# Reading a designed minibinder against a colicin D immunity protein domain, swap by swap

The target is a colicin D immunity protein domain-containing protein from Companilactobacillus, possibly just one domain of it. The binder is a 92-residue helical minibinder.

Target: MIINEVLNSEEINFLEEHISNVNYNRELTSDEFEDFYSKVEDLYTLQGFDESYDLNDIGKAAEPIIDKLAKY

Starting binder: SKYSREERKRLLREFEREYGKDPREAVMKAMKEIRGKKYSLEELKELLEEAKAVYEAFAEENGVSLDSSKKSLYRNLVGFVKRLVEKAERNQ

The two are predicted to dock like this:
Amino acid sequence: MIINEVLNSEEINFLEEHISNVNYNRELTSDEFEDFYSKVEDLYTLQGFDESYDLNDIGKAAEPIIDKLAKY
Amino acid sequence: SKYSREERKRLLREFEREYGKDPREAVMKAMKEIRGKKYSLEELKELLEEAKAVYEAFAEENGVSLDSSKKSLYRNLVGFVKRLVEKAERNQ
């Protein structure tokens, strides 16, 4: 799986602001993809919600990315 | 709340038994499992009430300020299920 073929540039720019050491243009192994996906889930879970149970800006950006990646 | 104090404690113990006692591990496992299943709107509403009960029980046992990041994890599980309810309502 090559992330840049699945996600658009806005989504990749967002991820680059929050996750380091990811190659978006190279074929990932299954283990590399699972590791990447886990980091996106961590971002969403740890930083994606406010005290009223609602998505904040990070959560609004991360949720559609997770939904796209969950297929793979 | 829909649940008594003792019922919330029981729900927390059942959650911990199924997903683990470490809040990050447990919440992440629960979110992944819930994301991988299909639920009716009514089932999602029940899950939302259960997630709130688990969060309330965890917060009560750990006090006001013991570990706000761990309380945030259980609170964010509530937020996640709430998002699923909202999406299901939008798609009806």

Nothing here has been measured in a lab: the structures are computed, and each effect is called from how a structure prediction model scores the interface.

The site on the target runs along a helix from Tyr37 to Gln47, through the loop from Gly48 to Leu55, and on to Glu63, Ile66 and Asp67 of another helix. It is rich in acids (Glu41, Asp42, Asp50, Glu51, Asp54, Glu63, Asp67), with Tyr44, Leu46, Phe49, Tyr53 and Leu55 as greasy or aromatic patches between them.

The starting binder covers it with two main helices. On helix 2, Arg24 and Arg35 form salt bridges with target Asp42 and Glu41, while Met28 and Met31 sit against Thr45. Helix 4 supplies most of the rest, from Leu73 to Lys87, and Tyr55 on helix 3 reaches target Tyr53. This design is the first running best, and every variant is compared with the running best of its moment.

## 1. p.Phe80Trp + p.Glu86Ile

Both swaps are on helix 4. In the running best, Phe80 packs against target Tyr44, and Glu86 sits close to target Asp54, an uncomfortable pairing of two negative charges.

Our model suggests that p.Phe80Trp + p.Glu86Ile strongly hinders recognition of the target, so the running best stays. The binder settles in a different position, where Trp80 only grazes target Glu41, Ile86 has no lasting contact, and Leu73 loses target Leu46. A likely reason is that the bulkier Trp doesn't fit where Phe did. Removing the like charge at 86 doesn't rescue the pair, though its own effect can't be read from this.

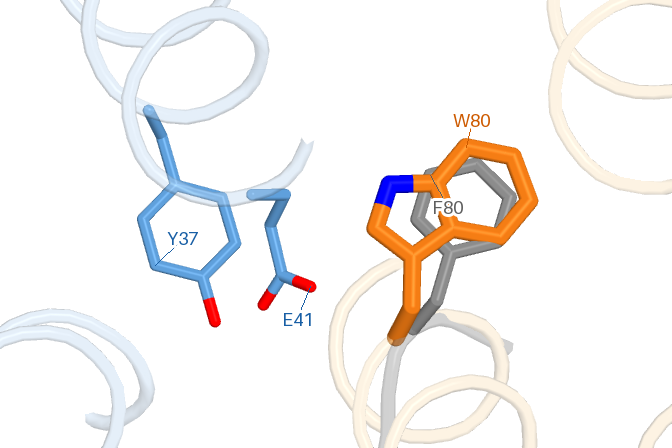
p.Phe80Trp up close, with the old side chain gray, the new one orange and target Tyr37 and Glu41 blue, the old binder being laid onto the new pose. Dashes in these pictures mark polar contacts in a single prediction; the text goes by what most predictions agree on, which may be fewer bonds.

## 2. p.Val78Phe

Val78, also on helix 4, rests against the ring of target Tyr53. The swap puts a larger, aromatic side chain in its place.

Change: p.Val78Phe. Effect on the binder's predicted hold on the target: neither tighter nor looser, so the swap isn't carried forward. Phe78 packs on the same Tyr53. The extra size and aromaticity suit that neighbor on paper, but in this background they seem to buy nothing.

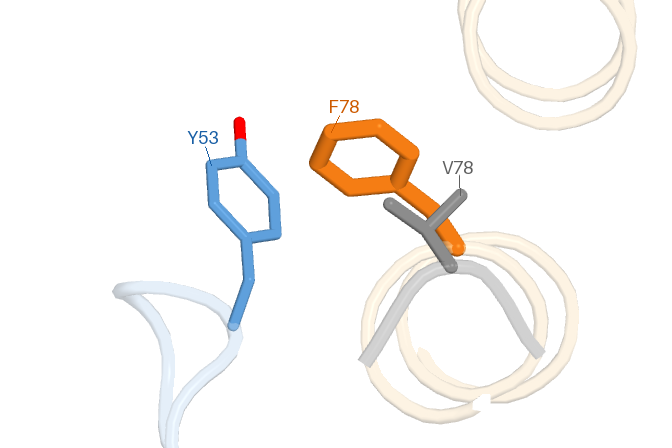
Close-up of p.Val78Phe beside target Tyr53.

## 3. p.Val27Ile + p.Asn76Asp

Val27 on helix 2 has no steady contact with the target. Asn76 on helix 4 is busier: its side chain hydrogen-bonds to the backbone of target Thr45 and packs on target Phe49.

The log entry for p.Val27Ile + p.Asn76Asp reads: binder likely much looser than the running best, which is kept. Ile27 still touches nothing. Asp76 stays on Phe49 but loses the hydrogen bond to Thr45, and a new salt bridge from Lys87 to target Glu63 doesn't make up for it. The probable cause is Asp76, which gives up that bond and adds a negative charge to an already acidic site.

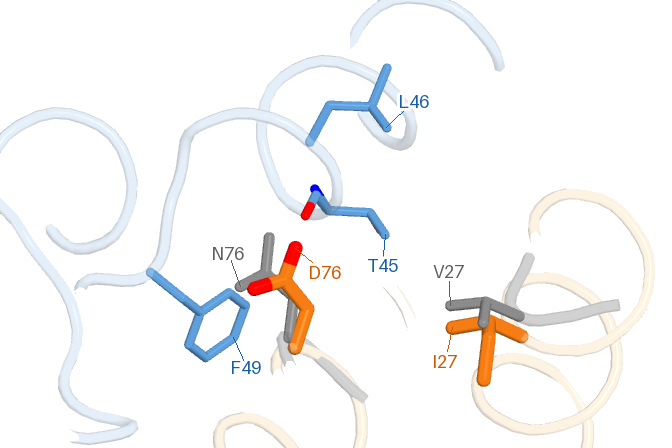
Close-up of p.Val27Ile and p.Asn76Asp, with target Thr45, Leu46 and Phe49 drawn.

## 4. p.Tyr55Met + p.Arg75Lys

Tyr55 on helix 3 packs on target Tyr53. Arg75 on helix 4 lies against target Glu51 and that same Tyr53.

If p.Tyr55Met + p.Arg75Lys is introduced into the binder, binding to the target is predicted to improve, and this variant becomes the running best. Met55 keeps its place on Tyr53. Lys75 keeps Glu51 and Tyr53, adds packing on Asp50, and hydrogen-bonds to the backbone of Phe49. Elsewhere, Phe80 now reaches Phe49 and Lys87 engages Glu63, while Met28 lets go of Thr45. Lys75 keeps the positive charge this acidic loop favors and gains a bond, which may be part of the gain, but the two swaps came together and the credit can't be divided.

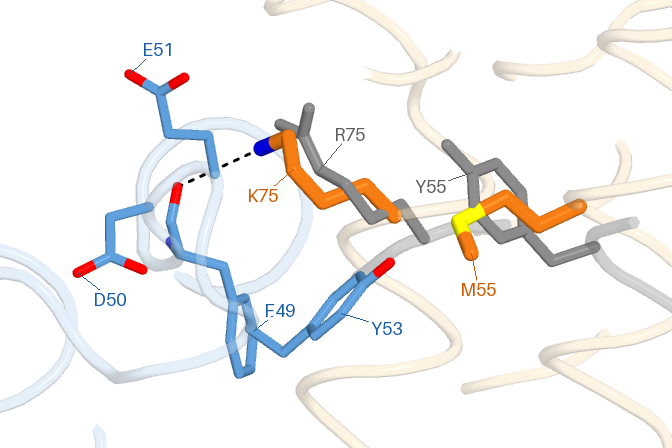
Close-up of p.Tyr55Met and p.Arg75Lys, with target Phe49, Asp50, Glu51 and Tyr53 drawn.

## 5. p.Arg35Gln + p.Met55Tyr

Arg35 on helix 2 packs on target Glu41 and forms a salt bridge with it. Met55, newly arrived, sits on target Tyr53, and this variant puts the original Tyr back.

It is the p.Arg35Gln + p.Met55Tyr variant whose binding to the target is assessed here, and that binding is predicted to be weaker than that of the running best, which stays. Gln35 only brushes Glu41, and Tyr55 still packs on Tyr53. Lys75 picks up a hydrogen bond to the backbone of Asp50, but Lys87 loses its salt bridge with Asp67. Gln has no charge to offer Glu41, which probably hurts; whether Tyr55 adds to the loss is unresolved.

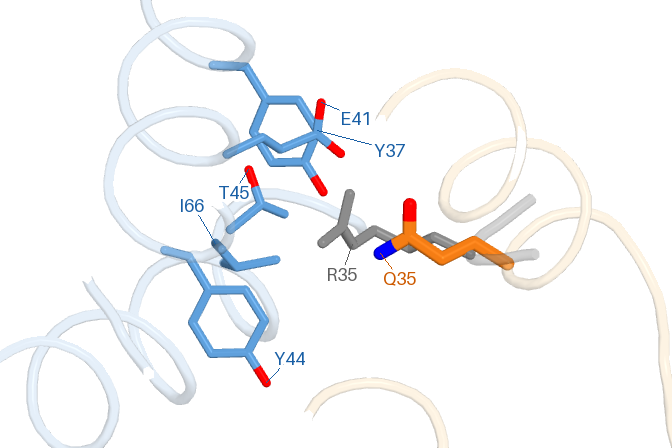
Close-up of p.Arg35Gln, with target Tyr37, Glu41, Tyr44, Thr45 and Ile66 drawn.

## 6. p.Lys82Ser + p.Lys87Arg

These two lysines lie near the end of helix 4. Lys82 forms a salt bridge with target Asp54. Lys87 does the same with target Glu63 and Asp67, and also packs on Glu63.

Our model suggests that p.Lys82Ser + p.Lys87Arg hinders recognition of the target, and the running best is unchanged. Ser82 touches nothing steadily. Arg87 holds both salt bridges, though it no longer packs on Glu63. The likelier culprit is Ser82, which is too short and has no charge to answer Asp54.

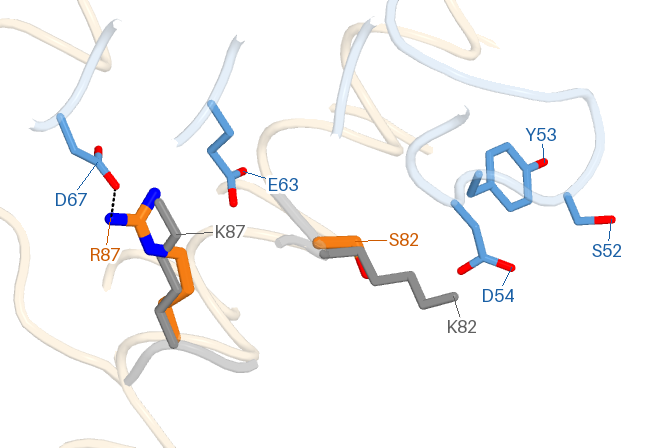
Close-up of p.Lys82Ser and p.Lys87Arg, with target Ser52, Tyr53, Asp54, Glu63 and Asp67 drawn.

## 7. p.Leu73Glu + p.Asn76Gln

Leu73, at the start of helix 4, makes only light contact with target Leu46. Asn76 still has its hydrogen bond to the backbone of Thr45 and its packing on Phe49.

Change: p.Leu73Glu + p.Asn76Gln. Effect on the binder's predicted hold on the target: much looser, and the running best stays. The model doesn't settle on a trustworthy arrangement, so there are no new contacts to compare. Glu73 would place a negative charge near greasy Leu46 in an acidic site, and Gln76 is longer than Asn while carrying the same amide. Either could be at fault.

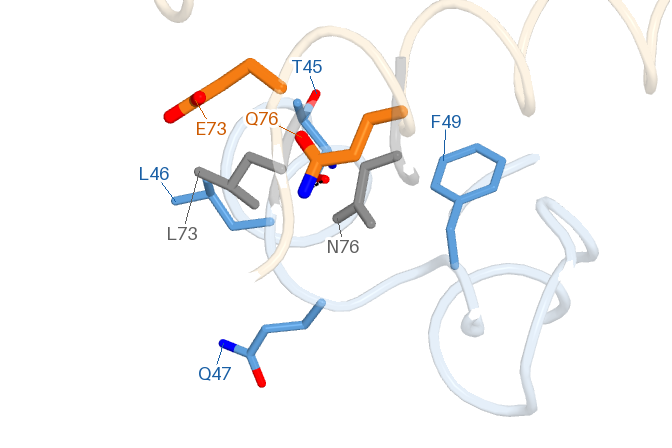
Close-up of p.Leu73Glu and p.Asn76Gln, with target Thr45, Leu46, Gln47 and Phe49 drawn.

## 8. p.Val78Phe

This is the swap from variant 2, now made in a binder that carries Met55 and Lys75. Val78 still packs on target Tyr53.

The log entry for p.Val78Phe reads: binder likely tighter than the running best, so Phe78 is carried forward. It packs on Tyr53 as Val did, while Lys87 loses its packing and salt bridge with Glu63. An aromatic ring against Tyr53 is a reasonable explanation, but the listed contacts don't show why the swap helps here and was neutral before. The background evidently matters.

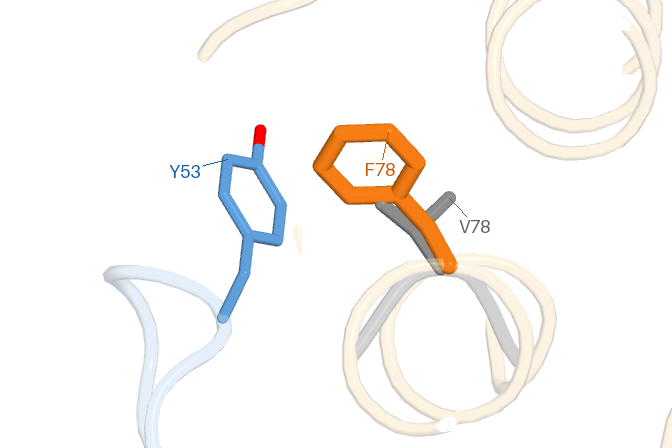
Close-up of p.Val78Phe beside target Tyr53, in the binder carrying Met55 and Lys75.

## 9. p.Arg35Glu + p.Arg83Lys

Arg35 pairs with target Glu41, as before. Arg83 on helix 4 packs on target Leu55 and forms a salt bridge with target Glu63.

If p.Arg35Glu + p.Arg83Lys is introduced into the binder, binding to the target is predicted to weaken greatly, and the running best holds. No reliable placement comes out of the model, so the new contacts are unknown. Glu35 would set a negative charge against Glu41, the plainest suspect. Lys83 keeps its charge, and its share can't be told.

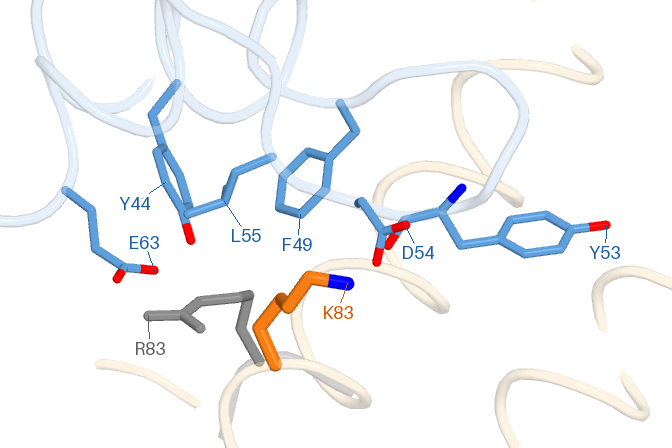
Close-up of p.Arg83Lys, the variant laid onto the earlier design's pose, with target Tyr44, Phe49, Tyr53, Asp54, Leu55 and Glu63 drawn.

## 10. p.Leu73Ala + p.Lys87Val

Leu73 has its light touch on target Leu46, and Lys87 its salt bridge with target Asp67.

It is the p.Leu73Ala + p.Lys87Val variant whose binding to the target is assessed here, and that binding is predicted to be far weaker than that of the running best, which remains. Neither Ala73 nor Val87 makes a steady contact, and a new hydrogen bond from Asn76 to the backbone of Leu46 doesn't compensate. Val can't replace the positive charge facing Asp67, and Ala offers less greasy surface than Leu, so both losses may count.

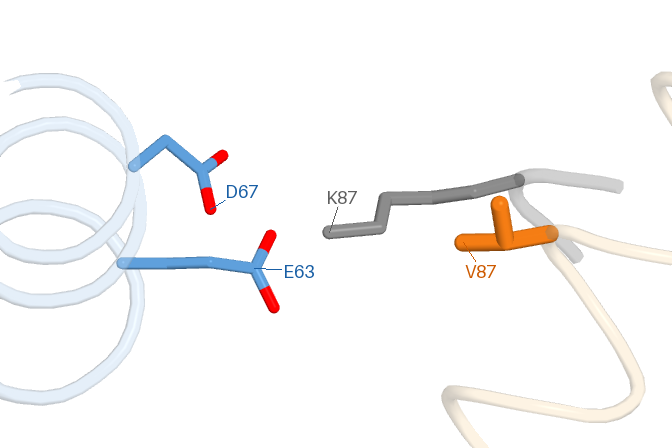
Close-up of p.Lys87Val, with target Glu63 and Asp67 drawn.

## 11. p.Asn76Tyr + p.Lys87Asn

Asn76 holds the backbone of target Thr45 and packs on Phe49, while Lys87 pairs with target Asp67.

Our model suggests that p.Asn76Tyr + p.Lys87Asn severely hinders recognition of the target, leaving the running best in place. Again the predicted complex is too uncertain to read contacts from. Tyr is much larger than Asn, and Asn87 lacks the lysine's charge; either change could plausibly do harm.

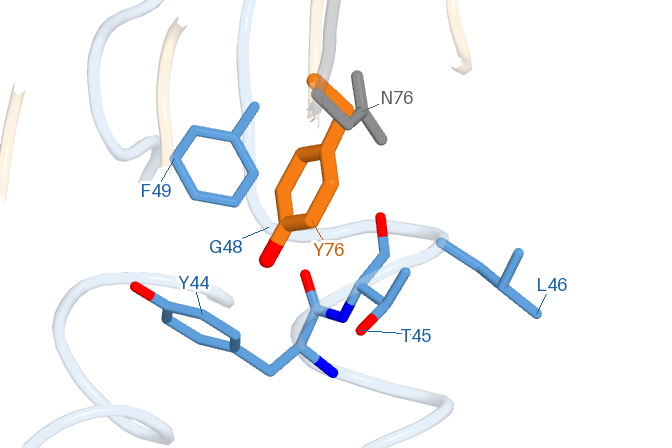
Close-up of p.Asn76Tyr, the variant laid onto the earlier design's pose, with target Tyr44, Thr45, Leu46, Gly48 and Phe49 drawn.

## 12. p.Met28Arg + p.Phe78Leu

Met28 on helix 2 packs on target Asp42, an odd partner for a greasy side chain. Phe78 packs on target Tyr53.

Change: p.Met28Arg + p.Phe78Leu. Effect on the binder's predicted hold on the target: much looser, so neither swap is kept. Arg28 does form a salt bridge with Asp42, and Leu78 stays on Tyr53, but Lys32 loses its salt bridge with Glu41 and Arg35 its packing there. Leu lacks the aromatic ring of Phe, which may matter beside Tyr53, though this pair alone can't prove it.

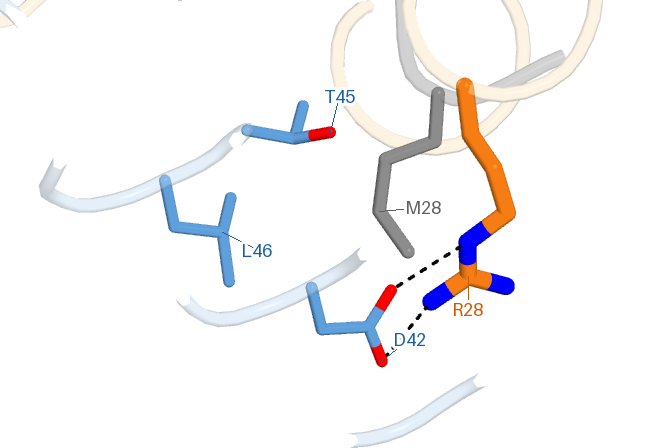
Close-up of p.Met28Arg, with target Asp42, Thr45 and Leu46 drawn.

## 13. p.Met28Arg + p.Leu66Ile

Met28 again starts out on target Asp42. Leu66 sits in a binder loop, with no steady contact to the target.

The log entry for p.Met28Arg + p.Leu66Ile reads: binder likely on par with the running best, which therefore stays. Arg28 gains the salt bridge with Asp42, and Ile66 touches nothing. Opposite charges suit each other here, yet the pair shows no net benefit. Beside variant 12, this hints that Leu78 did much of the damage there.

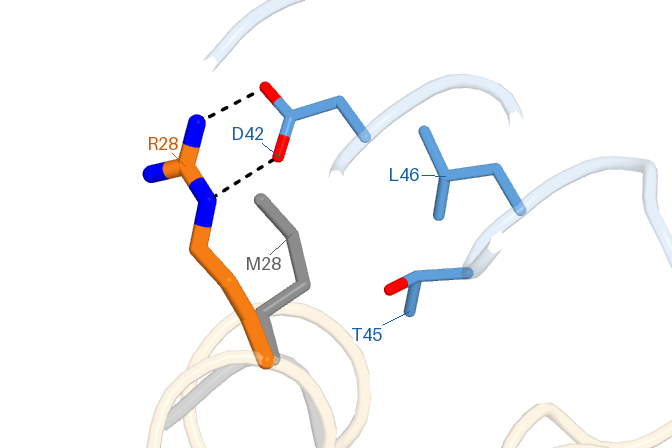
Close-up of p.Met28Arg in the variant with p.Leu66Ile, with target Asp42, Thr45 and Leu46 drawn.

## 14. p.Met28Arg + p.Met31Ser

Both methionines are on helix 2. Met28 packs on target Asp42, and Met31 on target Tyr44 and Thr45.

If p.Met28Arg + p.Met31Ser is introduced into the binder, binding to the target is predicted to improve, and both swaps are carried forward. Arg28 packs on Asp42, this time without a listed salt bridge, and Ser31 keeps only Thr45. Neighboring Lys32 now packs on Ser38 and Glu41 and hydrogen-bonds to Ser38, giving up its salt bridge with Glu41. Polar side chains may simply suit this polar stretch better. Since Arg28 with Ile66 was neutral, Ser31 probably contributes, but it was never tried alone.

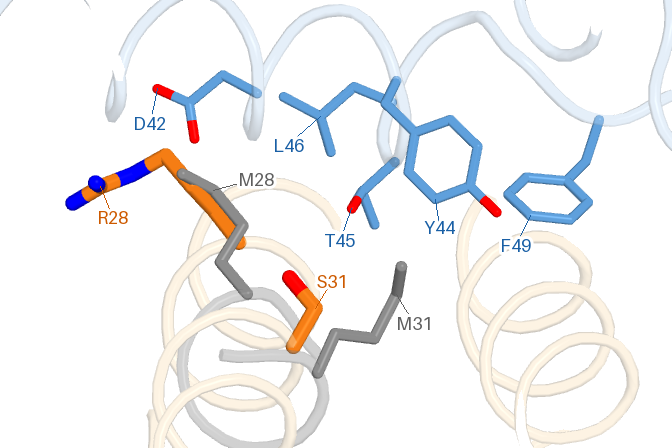
Close-up of p.Met28Arg and p.Met31Ser, with target Asp42, Tyr44, Thr45, Leu46 and Phe49 drawn.

## 15. p.Phe78Val

This single swap returns position 78 to its original Val. Phe78 packs on target Tyr53.

It is the p.Phe78Val variant whose binding to the target is assessed here, and that binding is predicted to be weaker than that of the running best, so Phe78 stays. Val78 still meets Tyr53. Lys32 regains Glu41 as a salt-bridge partner but loses Asp42 and its packing on Ser38 and Glu41; Val27 reaches Leu46, and Asn76 bonds to the backbone of Phe49. The smaller, non-aromatic side chain probably gives Tyr53 less to pack against.

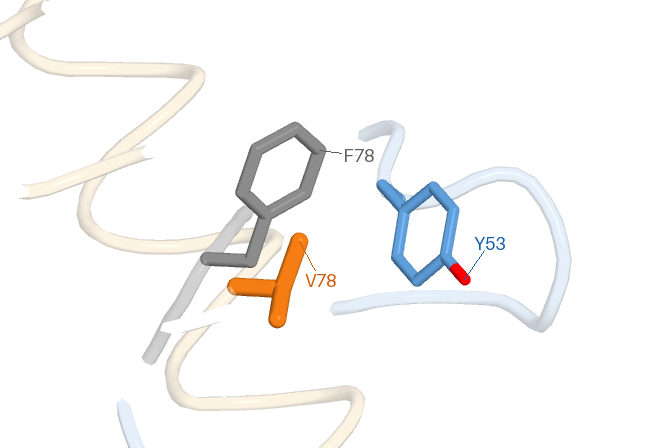
Close-up of p.Phe78Val beside target Tyr53.

## 16. p.Lys75Tyr + p.Phe78Leu

Lys75 hydrogen-bonds to the backbone of target Phe49 and packs on Asp50, Glu51 and Tyr53. Phe78 packs on Tyr53.

Our model suggests that p.Lys75Tyr + p.Phe78Leu hinders recognition of the target, and the running best stands. Tyr75 packs on Phe49, Asp50, Glu51 and Tyr53 but loses the hydrogen bond, and Leu78 keeps Tyr53. Asn76 and Val27 gain contacts around Leu46 and Gly48, while Lys32 loses Ser38, Glu41 and Asp42. Tyr75 brings no positive charge to two acids, and Leu78 no ring to Tyr53; the shares can't be separated.

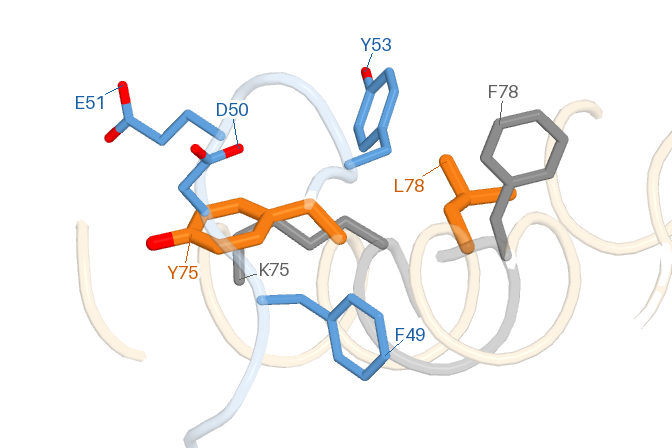
Close-up of p.Lys75Tyr and p.Phe78Leu, with target Phe49, Asp50, Glu51 and Tyr53 drawn.

## The design that comes out on top

The overall best is the variant 14 binder, which differs from the start by p.Met28Arg + p.Met31Ser + p.Tyr55Met + p.Arg75Lys + p.Val78Phe. Its predicted hold on the target is far stronger than the starting design's, and its modelled interface is confident.

Final binder: SKYSREERKRLLREFEREYGKDPREAVRKASKEIRGKKYSLEELKELLEEAKAVMEAFAEENGVSLDSSKKSLYKNLFGFVKRLVEKAERNQ

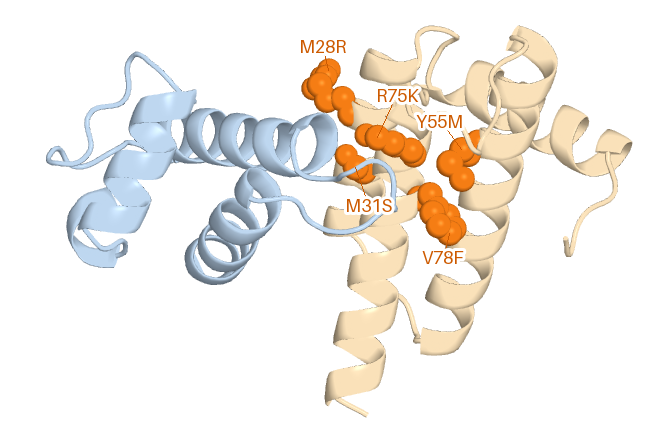
The whole final complex, target pale blue and binder pale orange, with the side chains that differ from the start as orange spheres.

## What this target wants from a binder

The predictions favor a positively charged binder face, because the site is so acidic. Arg35 facing Glu41, Lys82 facing Asp54, Arg83 facing Glu63 and Lys87 facing Asp67 all look worth keeping: every variant that removes one of these charges loses, though always alongside a second swap. At 75, Lys works well beside Asp50 and Glu51, and it arrived together with Met55, so neither can claim that gain alone.

Between the charges, the site favors a few well-fitted side chains. Phe78 against Tyr53 has the clearest support, since going back to Val costs predicted binding and both Leu variants lose too, although Phe was neutral in the original background. Phe80 and Leu73 also look best left alone, on evidence from paired swaps only. Asn76 seems to need its exact size and amide: Asp, Gln and Tyr all appear in variants with large predicted losses. On helix 2, Arg28 with Ser31 is favored over two methionines.

What to avoid, then, is new negative charge, as at 35, 73 or 76, and bulk forced into fitted spots such as 76 and 80. Glu86, still close to Asp54, is an open question, as it was changed only alongside Phe80.